# Reading a nanobody interface, change by change

The starting design is a 117-residue nanobody that lays its CDR loops and part of its framework against a mostly helical surface. Its target is a CarD-like/TRCF RNAP-interacting domain-containing protein from unclassified Candidatus Dependentiae.

Starting design: QWQLVESGGGLVQAGGSLRLSCTASGFTGGIKFAGWYRQTAGNEREWVAFIFLGGTSFYADSVKGRFTISRDNAKNTVYLQMNSLKPEDTAVYYCAALFEGQPGLSWGQGTPVTVSS

Target: MSTLDEKRRFVLDEKVVYPGHGVARICNMVDKVVGGSVTQFFELSFYHKEMTILVPVTSSSIVGLRKLSSKENIEHAFKILYEVKEVSCESSSSNWNRRNKDYQNKLRSGNLYDICKIYRDLKRISVKKELSFGEKNLLSKTESLLVEEISIVNDVGEDKIMRDIRSIFI

Here is the predicted structure of the unmutated complex.
Amino acid sequence: MSTLDEKRRFVLDEKVVYPGHGVARICNMVDKVVGGSVTQFFELSFYHKEMTILVPVTSSSIVGLRKLSSKENIEHAFKILYEVKEVSCESSSSNWNRRNKDYQNKLRSGNLYDICKIYRDLKRISVKKELSFGEKNLLSKTESLLVEEISIVNDVGEDKIMRDIRSIFI
Amino acid sequence: QWQLVESGGGLVQAGGSLRLSCTASGFTGGIKFAGWYRQTAGNEREWVAFIFLGGTSFYADSVKGRFTISRDNAKNTVYLQMNSLKPEDTAVYYCAALFEGQPGLSWGQGTPVTVSS
């Protein structure tokens, strides 16, 4: 992907998703000298975190920066949440390690559908047994990511989205 | 066995209105989630609108501002109010719902809507 294509992909004030961190706004474009060359950066300001991240324009696709989901993508995400599948409850430590590695790969991708699959699976496990501390943290993180993006795309309060998503699993 | 029954389809002039209904019968627990889809011949089924138990609704961009989804929990009925209809809205409209205690979405048989110019 060329430098011009990366610059044209995202614009100032656009809302984007940074994998694992949630929705941010491109609040500035800044130049910095790196290794003797001027490099242009997107400055990202996050909605839920008091932090700013600088992402080189030329590497924004490599870090997985993406546009907000369309409303049609959100509809598909809800279909994933409704999907009734039996979830394998694996008790051995090696099976847990494999499952956790899969979850971390999905979370790192930043893909909305993968986040939905993690959340759905953990919610369905939680009906059968108490989740571990790590699983509770992952459930909370995936819920926050889903609620934030869906809330922003549809202009609906996060509390309403959270209640609606949770009601799927009652 | 639970069933979804759509009604309210028909022929209407462009600019007119129709109200579709989708009623669940044989069910005691209620509708957790419901939506409307539409399909024209030779094309994929297109999403139109969703509504949750708590009343939060979502719309495809093609219908936002013209269509309103609502529900009457006491009647186990979901409505689609279609205003400012266009010939492009001509399709068979399908209801889909997730019932409390049921695995997965259930689908209705469809109700045809024709919008004449």

All structures and outcomes here are computational predictions, not assay results. Numbering runs sequentially along each chain, not by an antibody scheme.

The binder's F50, F52 and F58 gather around target F78. Binder F33 touches target Y82, and binder K32 hydrogen-bonds to the backbone at the target's C-terminal end. From the framework, Y37 hydrogen-bonds to target E75, and D61 forms a salt bridge with target K71. Each mutant is compared with the parent, the best design so far.

## F52W

Would the F52W mutant outcompete the parent for the target?

No, it is predicted to lose badly. In CDR2, F52 nestles against target F78, D164 and I168, whereas the mutant cannot be placed reliably. Tryptophan may be too bulky for that space.

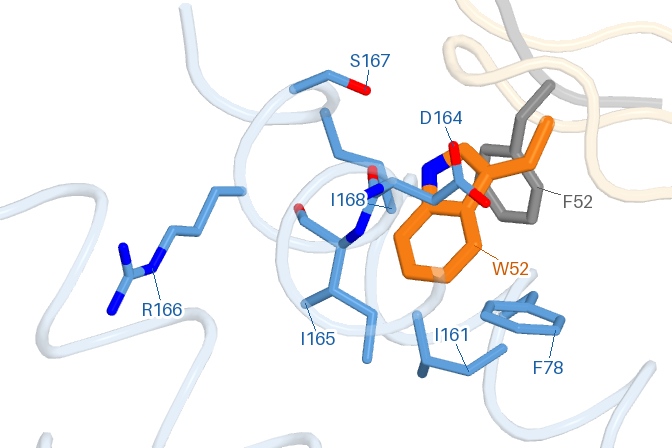
F52W overlaid on the parent's pose, with the old side chain gray, the new one orange, and target residues including F78, D164 and I168 blue. Only one of the repeated predictions is pictured each time, with dashes for its possible hydrogen bonds; the discussion ignores those that don't recur across predictions.

## S57E

What would you expect S57E to do to binding strength?

Probably nothing, by prediction. Neither serine nor glutamate at this CDR2 position keeps contact with the target, and S57 stays.

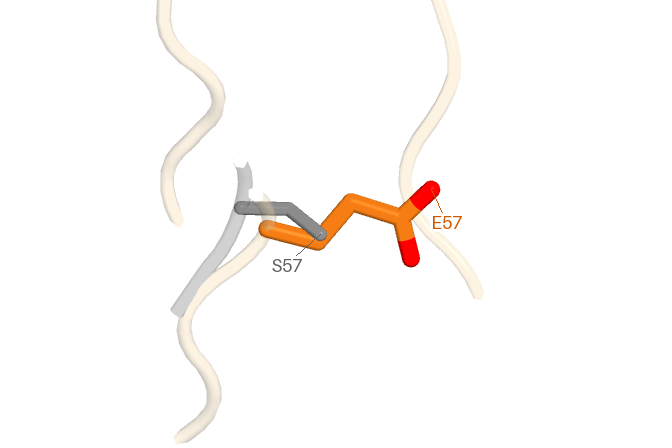
S57E, with no target residue near enough to show.

## P103Y

Does the P103Y mutant bind more tightly than the parent?

No, it is modelled to bind about as tightly. In CDR3, P103 touches target V84. Tyrosine also reaches target R124, without evident benefit, so the parent stands.

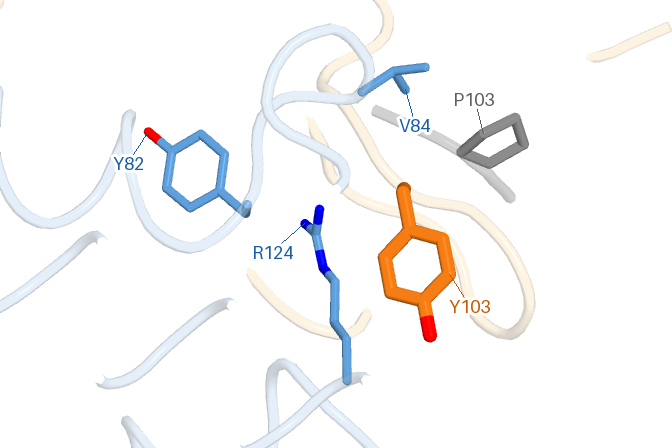
P103Y beside target Y82, V84 and R124.

## F50H

How does F50H alter the interaction with the target?

It leaves the predicted strength essentially unaltered. Histidine preserves this CDR2 ring's contacts with target E75 and F78, and both it and binder W47 gain hydrogen bonds to E75. The cost of burying a polar ring may offset those bonds. F50 stays.

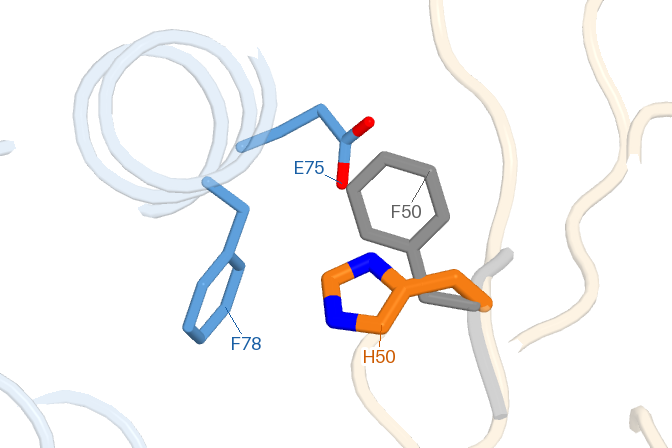
F50H beside target E75 and F78.

## T56N

Would the T56N mutant outcompete the parent?

No, it is expected to fall far behind. T56 in CDR2 touches target V156 and hydrogen-bonds to target D164, but the mutant has no dependable binding position. Asparagine probably cannot mimic threonine's compact pairing of methyl and hydroxyl groups.

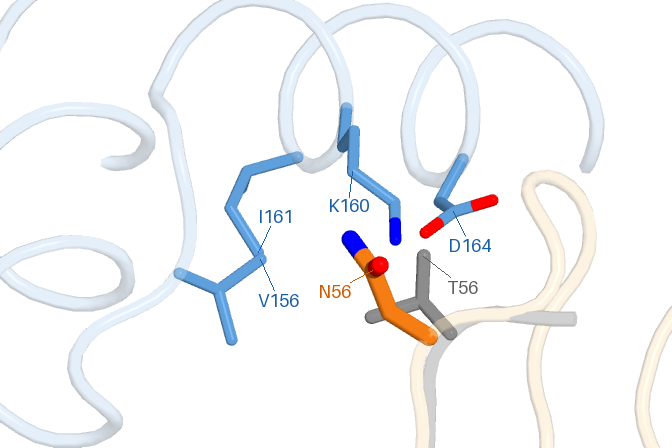
T56N overlaid on the parent's pose, near target V156 and D164.

## F33L

What should F33L do to binding strength, if anything?

It is predicted to strengthen binding, and this mutant becomes the parent. Both side chains rest against target Y82 from CDR1, so the contacts do not explain the gain. The smaller leucine may simply fit more comfortably.

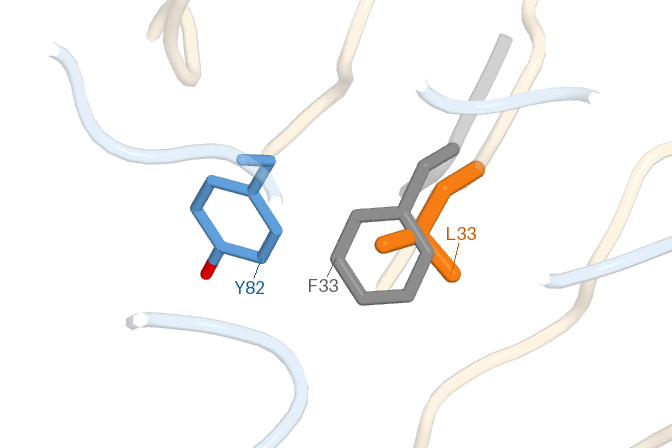
F33L beside target Y82.

## F52R

Does the F52R mutant bind more tightly than the parent?

No, it is predicted to bind far less tightly. The ring lying against target F78, D164 and I168 is gone, and no convincing arrangement emerges. Although arginine could pair with D164, this result and F52W suggest a space suited to phenylalanine's size and nonpolar character.

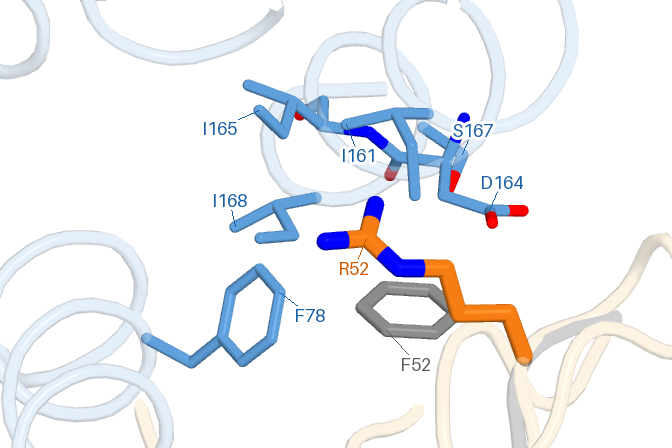
F52R overlaid on the parent's pose, near target F78, D164 and I168.

## L105A

How does L105A alter the interaction?

The computed interaction is greatly diminished. L105 in CDR3 leans on target Y82, which alanine does not reach. Binder K32 now touches Y82 but loses its hydrogen bond to target I170, and binder F52 parts from target I168. The leucine may steady the wider interface.

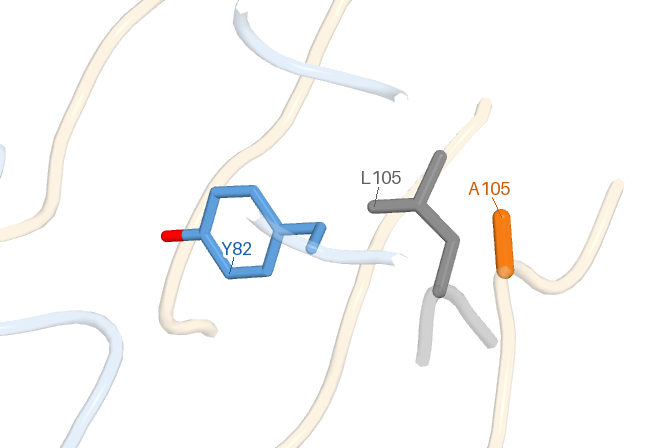
L105A beside target Y82.

## F58N

Would the F58N mutant beat the parent to the target?

No, it is predicted to lose by a wide margin. F58 in CDR2 covers target F78, N154 and I161, while the mutant's placement is uncertain. A small polar amide likely cannot replace a ring on this largely hydrophobic patch.

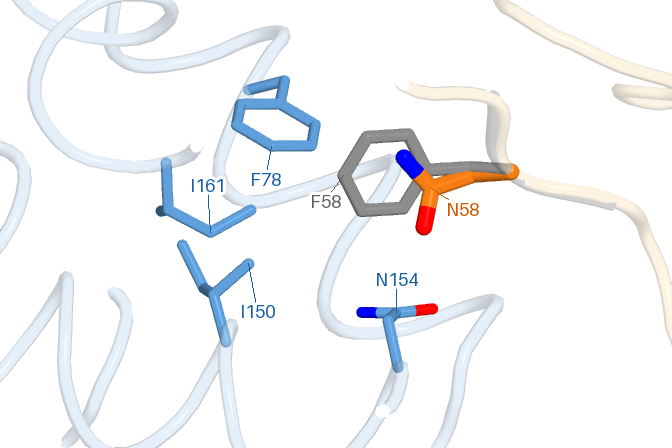
F58N overlaid on the parent's pose, near target F78, I150, N154 and I161.

## K32F

What would you expect K32F to do to binding?

It is predicted to weaken binding sharply. K32 in CDR1 hydrogen-bonds to the backbone of target I168 and I170. Phenylalanine's side chain cannot donate such bonds, which may be why the mutant finds no reliable fit.

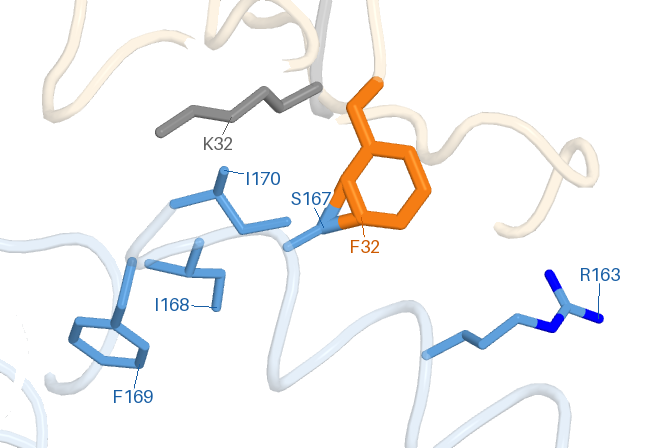
K32F near target S167, I168, F169 and I170.

## L98R

Does the L98R mutant hold the target more tightly than the parent does?

No, its modelled hold is far weaker. L98 in CDR3 sits against target Y82 and I168, and with arginine the complex is poorly defined. A long, charged side chain probably suits these ring and hydrocarbon surfaces badly.

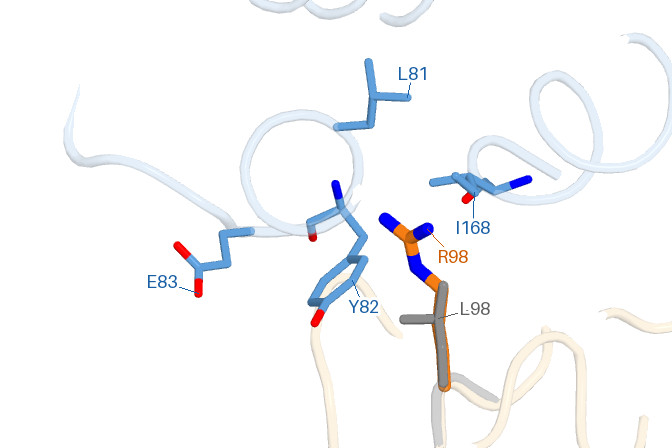
L98R overlaid on the parent's pose, near target Y82 and I168.

## K32L

How does K32L affect the interaction?

The predicted interaction is severely diminished. Lysine's bonds to the backbone of target I168 and I170 again give way to an uncertain placement. Since leucine fares poorly just as phenylalanine does, the missing amino group is a likelier cause than ring bulk.

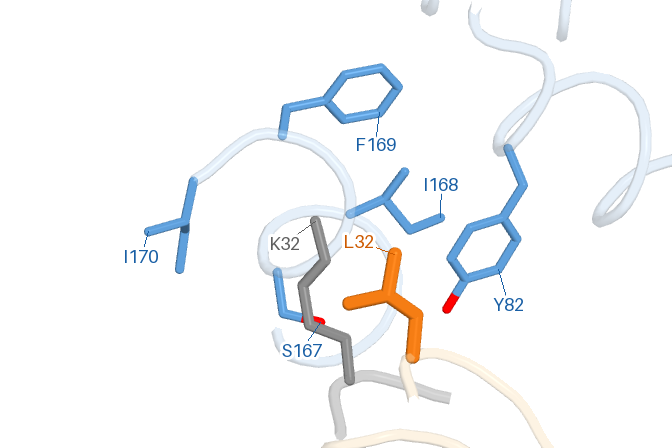
K32L near target Y82, I168 and I170.

## P103Y with F33L

Would P103Y, made on the parent carrying F33L, outcompete that parent?

Yes, the prediction is that it would, and the change is kept. Tyrosine retains proline's contact with target V84, while binder G101 gains a backbone-to-backbone hydrogen bond with target I170. Removing proline may let CDR3 settle differently. The same change is neutral in the starting design, so its value appears to depend on L33.

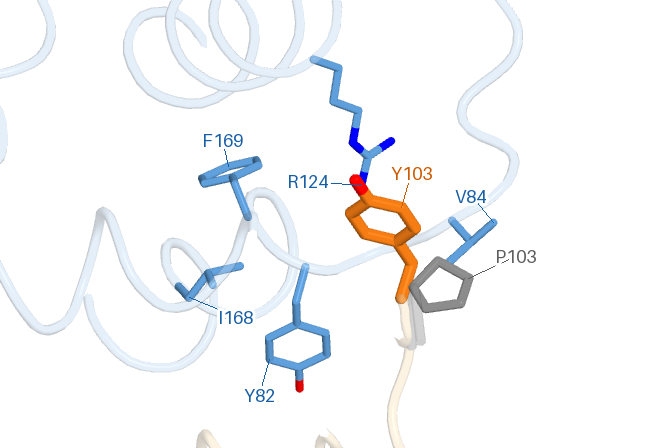
P103Y near target Y82, V84, R124 and I168.

## Y103R

What should Y103R do to binding strength?

It is expected to weaken binding, so Y103 stays. Arginine still touches target V84 but also meets target R124, and the bond from binder G101 to target I170 disappears. Repulsion between the positive charges is a plausible cause.

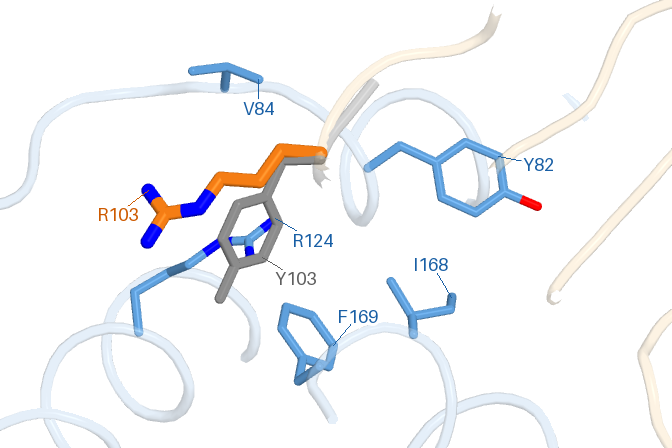
Y103R near target Y82, V84 and R124.

## L105Y

Does the L105Y mutant bind more tightly than the parent?

No, it is computed to bind much less tightly. Tyrosine gives up leucine's contact with target Y82, and binder G101 loses its bond to target I170. With both smaller and larger replacements losing Y82, leucine's particular shape seems to matter.

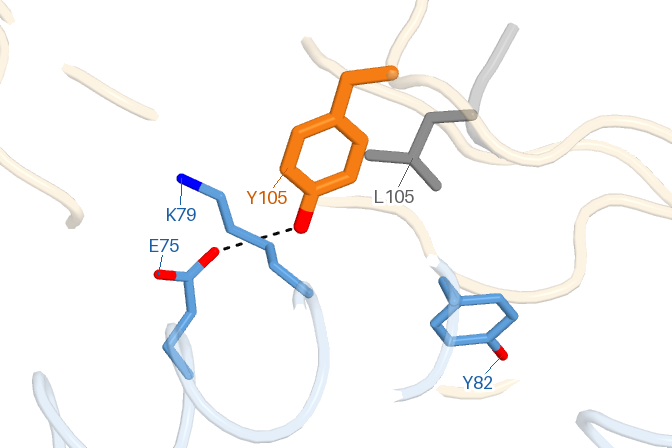
L105Y near target E75, K79 and Y82.

## G30I

How does G30I alter the interaction?

The predicted interaction is enhanced, and the change is carried forward. Neither glycine nor isoleucine at this CDR1 position stays in touch with the target, although binder Y103 gains contact with target Y82. The effect seems indirect, perhaps through a stiffer loop.

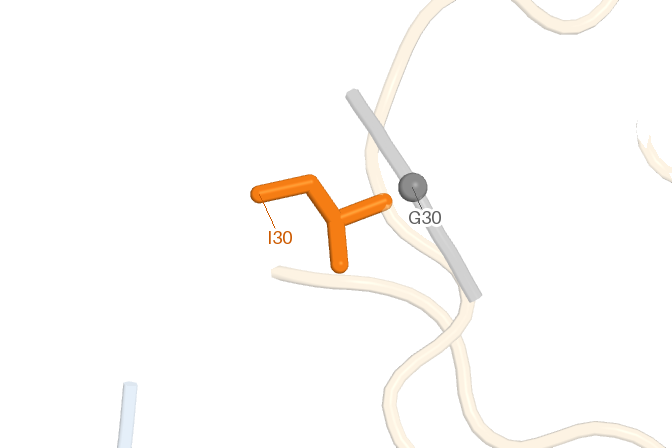
G30I, with no target residue near enough to show.

## The resulting design

The best design overall combines G30I, F33L and P103Y. It is predicted to bind far better than the starting design, with moderate confidence in the modelled interface.

Final design: QWQLVESGGGLVQAGGSLRLSCTASGFTGIIKLAGWYRQTAGNEREWVAFIFLGGTSFYADSVKGRFTISRDNAKNTVYLQMNSLKPEDTAVYYCAALFEGQYGLSWGQGTPVTVSS

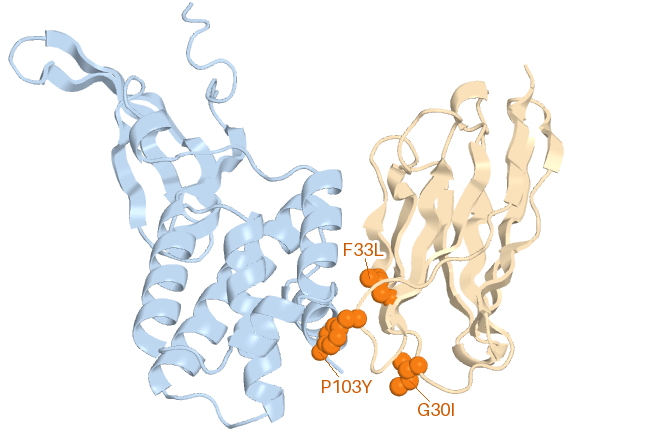
The final complex, with the target pale blue, the binder pale orange, and the side chains changed from the start as orange spheres.

## What this target wants

Around target F78, the predictions favor phenylalanine at binder positions 52 and 58, while position 50 accepts either phenylalanine or histidine. Around target Y82, they favor leucines at binder positions 33, 98 and 105, with tyrosine at 103 once L33 is present. The preferred polar anchors are binder K32, for the target's C-terminal backbone, and binder T56, for target D164. Isoleucine is favored over glycine at binder position 30, despite making no lasting contact.

In the binder, the predictions argue against tryptophan or arginine at 52, asparagine at 56 or 58, hydrophobic replacements at 32, arginine at 98 or 103, and shrinking or enlarging L105. Overall, they favor preserving the CDR2 contacts and refining the fit of CDR1 and CDR3.